The target is a bacterial beta-ketoacyl synthase-like N-terminal domain-containing protein.

Target sequence: MIQFQISKWAAWAPGLHEQSSWLAYLAAPHTPAGDENPTLSEMPSMLRRRVGRLGKMALQVAYWASEEITPCPVIFASRYGDMAQSVDQLSQLALSHAVSPTAFSMSVHNAISALFSIARKDTGSYTAIAAGQETTEAAFTEALALLADGAASVLLVFYEEPLPQPHPIFADTPEFPHAFACQLVKAEQGISLCSKSCGQNQTNDDLPGSIAALRFLLSDQPEYQHTVGTRTWVWQRHV

Starting minibinder sequence: GGGSRYVIIKQHMRLKPPGTFIMTATIYVFDEEDGDDEVVDVPVNPEVNFLLDILSHPFFTANKDLAFEIVRLLKRAAQ

Predicted starting complex, target first:
Amino acid sequence: MIQFQISKWAAWAPGLHEQSSWLAYLAAPHTPAGDENPTLSEMPSMLRRRVGRLGKMALQVAYWASEEITPCPVIFASRYGDMAQSVDQLSQLALSHAVSPTAFSMSVHNAISALFSIARKDTGSYTAIAAGQETTEAAFTEALALLADGAASVLLVFYEEPLPQPHPIFADTPEFPHAFACQLVKAEQGISLCSKSCGQNQTNDDLPGSIAALRFLLSDQPEYQHTVGTRTWVWQRHV
Amino acid sequence: GGGSRYVIIKQHMRLKPPGTFIMTATIYVFDEEDGDDEVVDVPVNPEVNFLLDILSHPFFTANKDLAFEIVRLLKRAAQ
């Protein structure tokens, strides 16, 4: 079983931009709120103007966590991607029975990663992952597979925003705009991640999945469990 | 009982200079109750992108029968 550690991390939410602010927040969570956007000054302005708030959050933490690191495989993970764009396209379909193929030239999950690849002139491997309530674990599992296959490190980028109307009735975790990125490396004595079957029902979490994982990663706790349906993910710290 | 169905969408992408992308997608659909798993590999094009975006929509991820219908459409659109 491969064990990992994070070698670098960054996160963004309204009012929470620095690592110290995140550590304080995770000790006493509240719902972040506000209309601010990341500046994303690292991205050329021609590309940056194609990016909405969600993309700016994802790319900002991606740049922060990739600073001074050689290119590596990159994983972008989000449950819903740019859902506001998806809702607009579904509305157009319902009203007109037609959606332009050009409007779907890039999926809402690929557009952000494509811009990051172009801006960095990075011809390496990029993967976009969506796996519902298990999106965080699916992304970490993919990263561990890449490390096992010989990658020296993997950049993970998680991003999500509140579901647009009428979708709030589908929310199963607290909703606020957030993004989290980290570099993963193999560790001889680190964290392992596996799943097991259980007969328990799905439970609601007190934080978005990626932020709950961040809380565990930054803690000294020996274990974190996340149950989705009949599956329990076990994050274990090996000392 | 009605078990949960899980959908995992992985989209793989590499920038190919001077400015195109090589893109593929793999969709995993698991049914806990039936034990039936599907793995669908599709080339990515605008019609597939639309279906992938719909498949990640919470209405379809909350309704397992609708998620499987979108997977069937993906198989057709990828051919």
């Amino acid at each position: 079983m491969i064990q990992f550690q994070i070698s670098k991390w960054a996160a963004w939410a309204p009012g929470l931009h620095e690592q110290s602010s995140w550590l304080a927040y995770l000790a006493a969570p509240h719902t972040p709120a506000g209309d601010e956007n990341p500046t994303l000054s690292e991205m050329p302005s021609m590309l940056r103007r194609r990016v909405g708030r969600l993309g700016k959050m994802a790319l900002q933490v991606a740049y922060w966590a990739s600073e001074e690191i050689t290119p590596c495989p990159v994983i972008f993970a989000s449950r819903y991607g740019d859902m506001a764009q998806s809702v607009d396209q579904l509305s157009q379909l319902a009203l007109s029975h037609a959606v332009s193929p050009t409007a779907f030239s890039m999926s809402v999950h690929n557009a952000i990663s494509a811009l990051f690849s172009i801006a960095r002139k990075d011809t390496g491997s990029y993967t976009a992952i969506a796996a519902g309530q298990e999106t965080t674990e699916a992304a970490f599992t993919e990263a561990l597979a890449l490390l096992a296959d010989g990658a020296a490190s993997v950049l993970l980028v998680f991003y999500e925003e509140p579901l647009p109307q009428p979708h709030p009735i589908f929310a199963d975790t607290p909703e606020f705009p957030h993004a989290f990125a980290c570099q993963l490396v193999k560790a001889e004595q680190g964290i392992s991640l596996c799943s097991k079957s259980c007969g328990q029902n799905q439970t609601n979490d007190d934080l978005p999945g990626s932020i709950a994982a961040l809380r565990f990663l930054l803690s000294d706790q020996p274990e974190y469990q996340h149950t989705v349906g009949t599956r329990t993910w076990v994050w274990q710290r090996h000392v | 009982g009605g078990g949960s169905r899980y959908v995992i969408i992985k989209q793989h992408m590499r920038l190919k200079p001077p400015g195109t992308f090589i893109m593929t997608a793999t969709i995993y659909v698991f049914d806990e109750e039936d034990g039936d798993d599907e793995v669908v590999d599709v080339p990515v094009n605008p019609e597939v992108n639309f279906l992938l975006d719909i498949l990640s929509h919470p209405f379809f991820t909350a309704n397992k029968d609708l998620a499987f219908e979108i997977v069937r459409l993906l198989k057709r659109a990828a051919q």

All complexes here are modelled, and the binding outcomes drawn from them are predictions rather than measurements.

## Round 1: Pro46Phe and Asp53Met

One would expect the Pro46Phe and Asp53Met variant to bind more weakly than the starting design. Both positions lie in the binder's first helix. Phe46 still rests on target Phe104 but trades Pro101 for Val99. Asp53 hydrogen-bonds to the backbone of target Val108, whereas Met53 lies against target Ser86, Leu90 and Phe104. Losing that bond may contribute, though the two mutations cannot be separated. The starting sequence remains the working design.

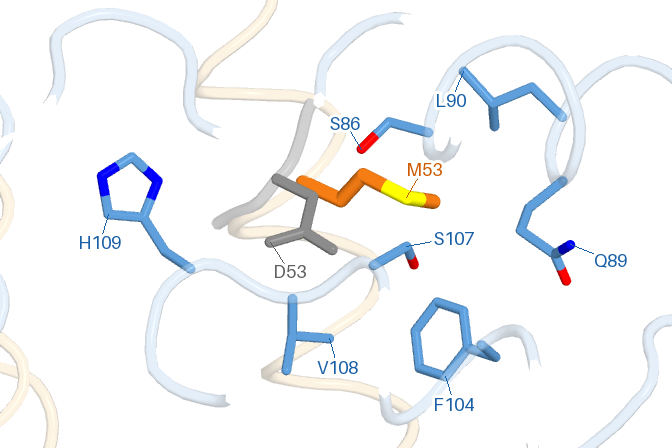
Asp53Met near target Leu90, Phe104, Ser107 and Val108, with the old side chain gray, the new one orange and target residues blue. Throughout, dashed lines are the polar contacts of just the one model drawn; some don't hold up in repeat predictions, and the text doesn't count them.

## Round 2: Phe60Val

With Phe60Val, the modelled complex seems more tightly bound. Neither side chain at this position in the binder's second helix makes lasting contact with the target, so the contacts do not explain the gain. Val60 enters the working design.

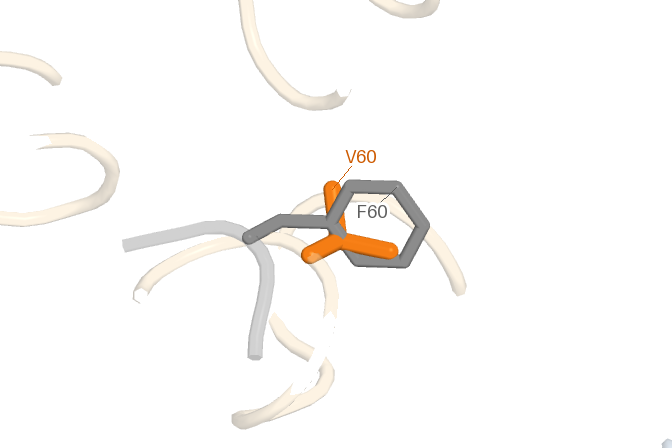
Phe60Val, with no target residue near enough to be drawn.

## Round 3: His12Val and Pro46Tyr

Once His12Val and Pro46Tyr are introduced, binding is expected to decrease. His12, in the binder's first strand, hydrogen-bonds to target Thr127, which valine's nonpolar side chain cannot do. Tyr46 settles against target Pro101 and Phe104, where proline only grazes Phe104. The added packing evidently does not make the pair favorable, and neither mutation is kept.

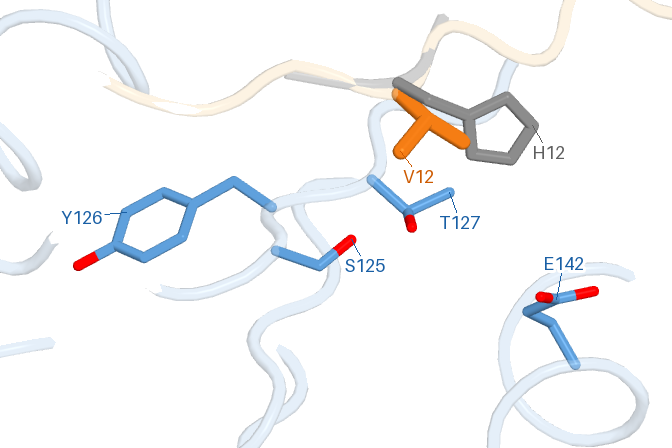
His12Val beside target Ser125, Tyr126 and Thr127.

## Round 4: Tyr6Arg

One would expect the Tyr6Arg variant to bind about as tightly as the working design. Tyr6, in the binder's first strand, has no stable partner on the target. Arg6 forms a salt bridge with target Glu134 but also lies against the positively charged Arg231, so attraction and repulsion may cancel. The working design is unchanged.

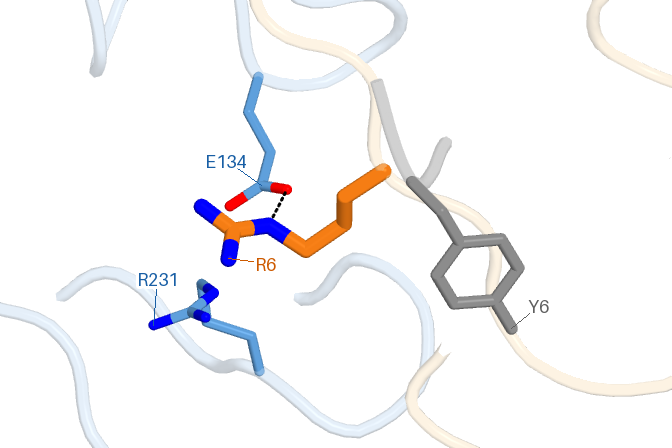
Tyr6Arg with target Glu134 and Arg231.

## Round 5: Arg14His and Phe21Asn

With Arg14His and Phe21Asn, the predicted complex seems far more loosely bound. Phe21, in the binder's second strand, covers a hydrophobic patch formed by target Met106, Ala114 and Ile118, which the small, polar asparagine does not engage. Binder His14 touches target Ser125 but lacks arginine's hydrogen bond to the Thr123 backbone. Uncovering the patch is a plausible cause, although either mutation may contribute. Both are discarded.

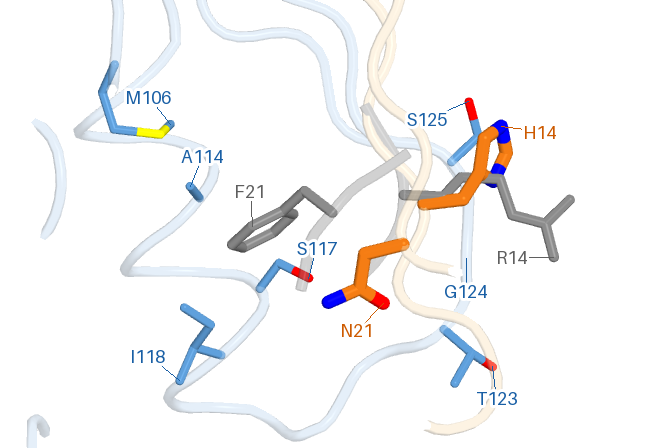
Phe21Asn and Arg14His near target Met106, Ala114, Ile118, Thr123 and Ser125.

## Round 6: Asp53Val and Pro58Leu

Once Asp53Val and Pro58Leu are made, binding is expected to fall sharply. Binder Val53 meets target Leu90 and Phe104 but cannot supply aspartate's hydrogen bond to Val108. Pro58, in the binder's second helix, nestles among target Tyr80, Leu163, His167 and Phe170, and leucine holds none of these contacts. Binder Ser56 also parts from target His109, suggesting that this whole stretch sits differently. The pair is dropped.

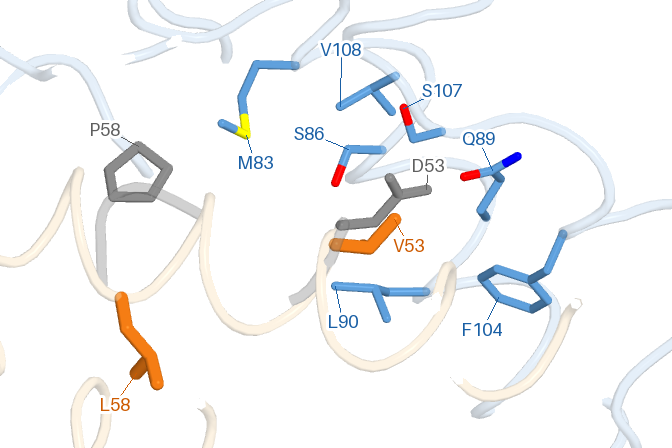
Asp53Val and Pro58Leu with target Met83, Leu90, Phe104, Ser107 and Val108.

## Round 7: Met13Leu and Asp53Ser

One would expect the Met13Leu and Asp53Ser variant to bind more weakly than the working design. In the binder's first strand, Leu13 keeps the backbone pairing with target Tyr126 but loses methionine's contact with Ser113. Binder Ser53 preserves the hydrogen bond to target Val108 but no longer touches Ser107. Both replacements are shorter, so reduced packing may matter even when hydrogen bonds survive. Neither is retained.

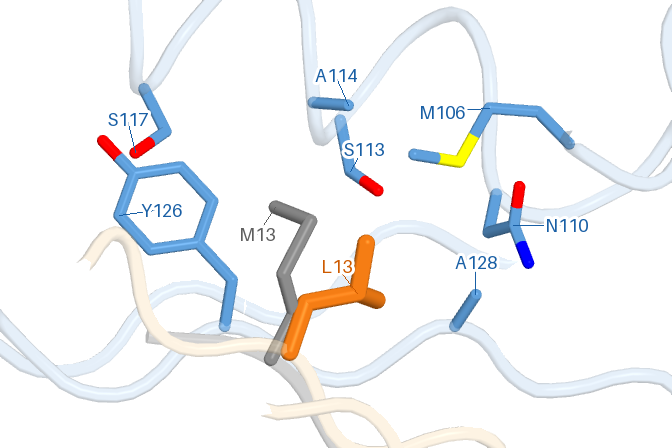
Met13Leu near target Ser113, Ala114 and Tyr126.

## Round 8: Tyr6Arg and Leu74Ile

With Tyr6Arg and Leu74Ile, the modelled complex seems more tightly bound. Binder Arg6 again meets target Glu134 and Arg231, while position 74, in the third helix, has no lasting target contact before or after. Elsewhere, binder Gly19 gains a backbone hydrogen bond with target Ser100. Because Tyr6Arg alone is neutral in round 4, the gain probably depends on Leu74Ile, acting indirectly, alone or together with Arg6. Both join the working design.

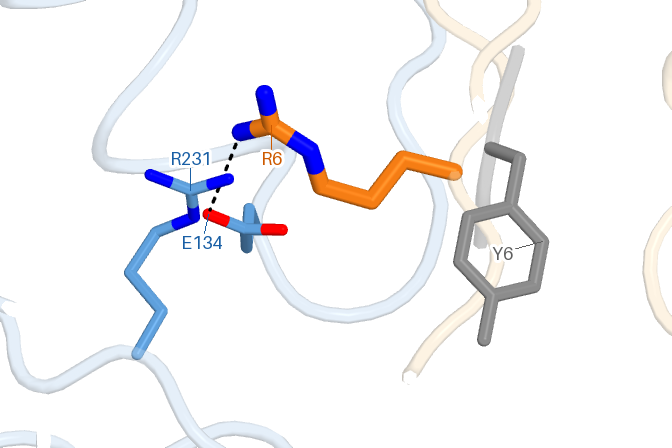
Tyr6Arg beside target Glu134 and Arg231.

## Round 9: Ser4Asp and Arg14Gln

Once Ser4Asp and Arg14Gln are introduced, binding is expected to stay about level. Binder loop position 4 only brushes the target near Thr230 with either side chain. Binder Gln14 replaces arginine's packing against target Thr123 with a hydrogen bond to its backbone, while the bond from binder Gly19 to target Ser100 disappears. These changes may offset one another, and the pair is not adopted.

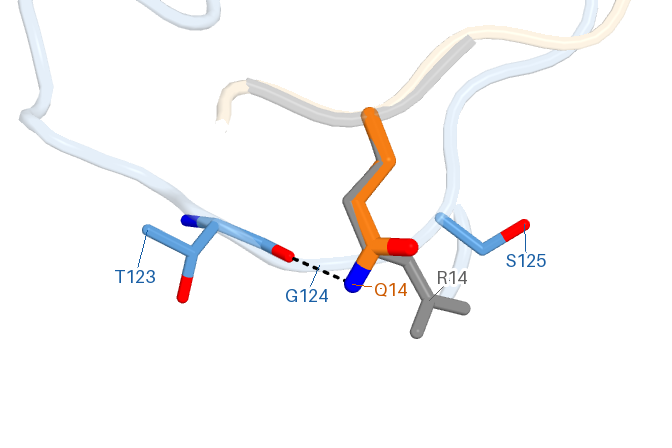
Arg14Gln beside target Thr123, Gly124 and Ser125.

## Round 10: Phe21Ile and Asn49His

One would expect the Phe21Ile and Asn49His variant to bind far more weakly. Although hydrophobic, binder Ile21 hardly reaches the patch that phenylalanine covers. Asn49, in the binder's first helix, hydrogen-bonds to target Ser105 and the backbone of Met106; histidine gives up these bonds for one to Asn110. Shape and reach may therefore matter at both sites, though their shares of the loss are unknown. Both mutations are rejected.

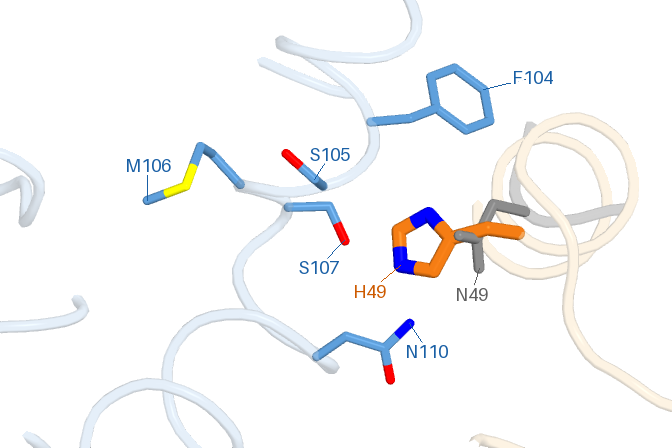
Asn49His near target Ser105, Met106, Ser107 and Asn110.

## Round 11: Phe21Trp and Asn49Asp

With Phe21Trp and Asn49Asp, the predicted complex seems more loosely bound. Binder Trp21 contacts target Ala114 and Ser117 but loses Met106 and Ile118, suggesting that a larger ring fits the patch less well. Binder Asp49 bonds to target Ser107 and Asn110 instead of Ser105 and Met106, perhaps because a carboxylate cannot donate hydrogen bonds as an amide does. Neither mutation is carried forward.

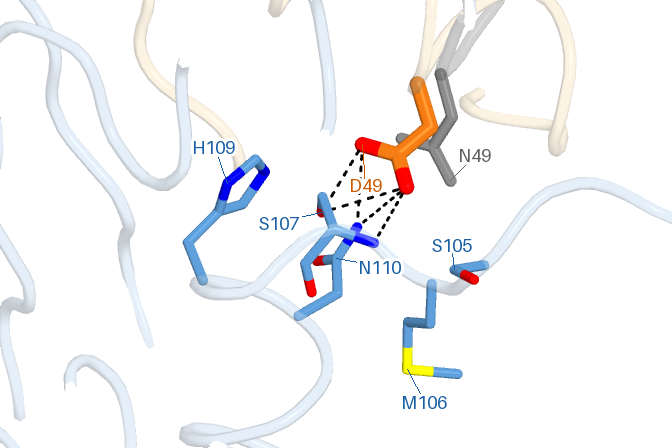
Asn49Asp among target Ser105, Met106, Ser107 and Asn110.

## Round 12: Arg5Val and Ser56Ala

Once Arg5Val and Ser56Ala are made, binding is expected to increase. Binder loop position 5 has no stable target contact as either residue. In the binder's first helix, Ala56 gives up serine's hydrogen bond to target His109 and only skims the surface. These contacts offer no clear reason for the gain. The working design takes both mutations.

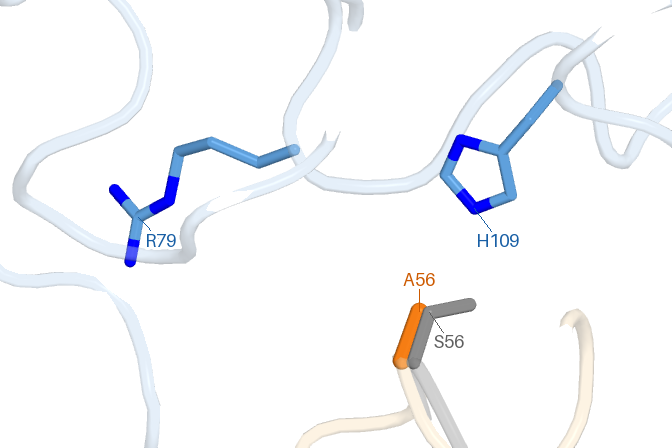
Ser56Ala near target Arg79 and His109.

## Round 13: Met13Asn and Asn49Met

One would expect the Met13Asn and Asn49Met variant to bind more weakly. Binder Asn13 keeps its backbone pairing and hydrogen-bonds to target Ser113, but loses methionine's packing against Asn110, Ser113, Ala114 and Tyr126. Conversely, binder Met49 leans on target Phe104 and forfeits hydrogen bonds to Ser105 and Asn110. Each site appears to receive chemistry better suited to the other, and the swap is discarded.

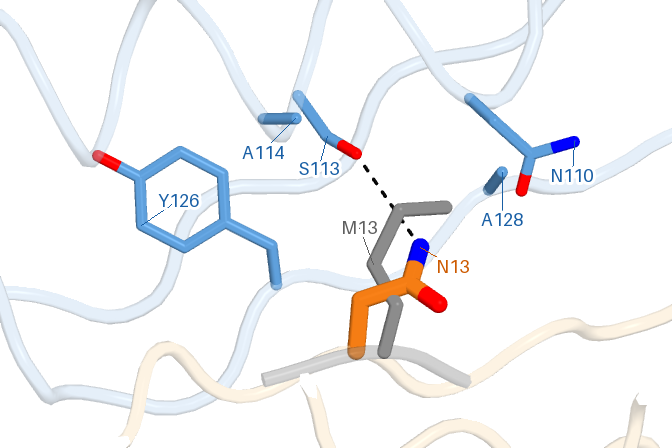
Met13Asn among target Asn110, Ser113, Ala114 and Tyr126.

## Round 14: Ala56Ser

With Ala56Ser, the modelled complex seems about as tightly bound as before. Serine restores the hydrogen bond to target His109, which may do little more than replace bonds to water. This reversal also points to Arg5Val as the likely source of the gain in round 12. The working design keeps Ala56.

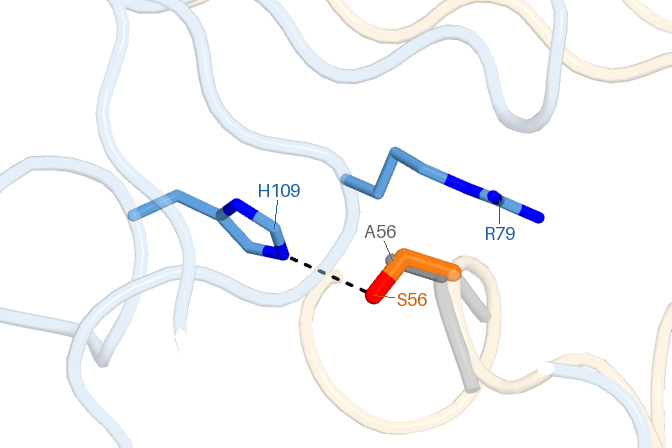
Ala56Ser beside target Arg79 and His109.

## Round 15: Asn49Tyr and Pro58Arg

Once Asn49Tyr and Pro58Arg are introduced, binding is expected to decrease. Binder Tyr49 spreads across target residues including Leu90, Phe104 and Val108 and bonds to the His109 backbone, but loses asparagine's bonds to Ser105 and Asn110. Binder Arg58 gains a salt bridge with target Asp172 while leaving Tyr80. Binder Asp53 also loses its bond to target Val108. The new contacts apparently fail to repay those displaced, and the pair is set aside.

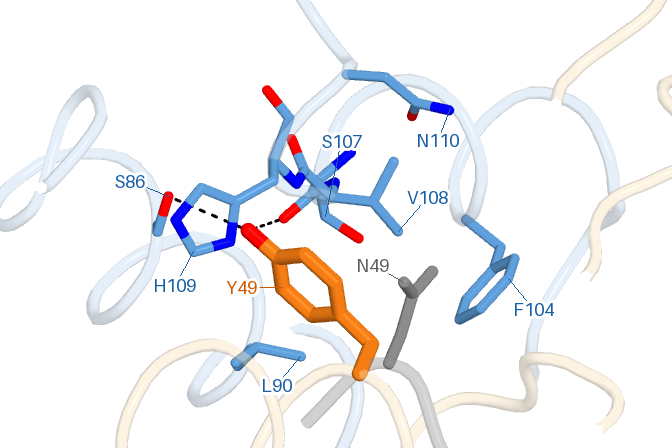
Asn49Tyr near target Leu90, Phe104, Ser107, Val108 and His109.

## Round 16: Glu32Lys and Ala56Leu

One would expect the Glu32Lys and Ala56Leu variant to bind about as tightly as the working design. Glu32, in a binder loop, only grazes target Thr230 and Arg231, and lysine finds no lasting partner. Binder Leu56 makes fuller contact with target His109 than alanine does. Both sites appear tolerant, although opposing effects could cancel. Neither mutation is kept.

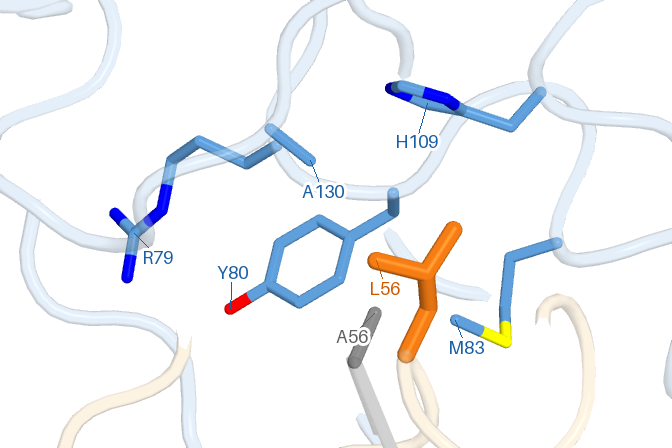
Ala56Leu near target Arg79, Tyr80 and His109.

## What the target wants from a binder

The best design in the series is the working design from round 12. It carries Arg5Val, Tyr6Arg, Ser56Ala, Phe60Val and Leu74Ile, and is predicted to bind far more tightly than the start, through a confidently modelled interface.

Final sequence: GGGSVRVIIKQHMRLKPPGTFIMTATIYVFDEEDGDDEVVDVPVNPEVNFLLDILAHPFVTANKDLAFEIVRLIKRAAQ

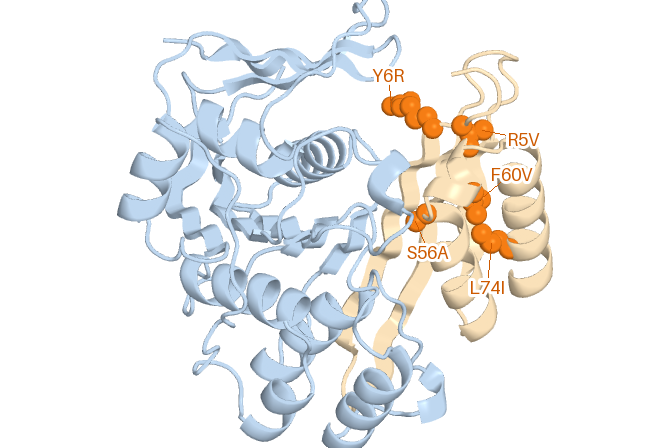
The final complex, with the target pale blue, the binder pale orange and side chains that differ from the start as orange spheres.

The predictions favor a binder whose first strand pairs, through the backbones of Ile9, Gln11 and Met13, with target Ala130, Ala128 and Tyr126, while binder Lys10 forms a salt bridge with target Glu142. They favor a long, flexible, nonpolar methionine at binder position 13 and a phenyl ring at 21, both against the target helix around Ala114. Along the target stretch from Ser105 to Asn110, they favor the compact hydrogen-bonding side chains of binder Asn49 and Asp53, and against target Tyr80 and Phe170 they favor binder Pro58.

The changes to avoid are polar or differently shaped residues at binder positions 13 and 21, hydrophobic replacements at 49 and 53, and larger residues at 46 and 58. Even polar substitutes at 49 and 53 fare poorly, although all these cautions rest on paired mutations. Binder positions 4, 32 and 56 appear permissive. The predicted gains track Val5, Val60 and Ile74, none of which steadily touches the target, so the models favor preserving the central contacts while varying the residues around them.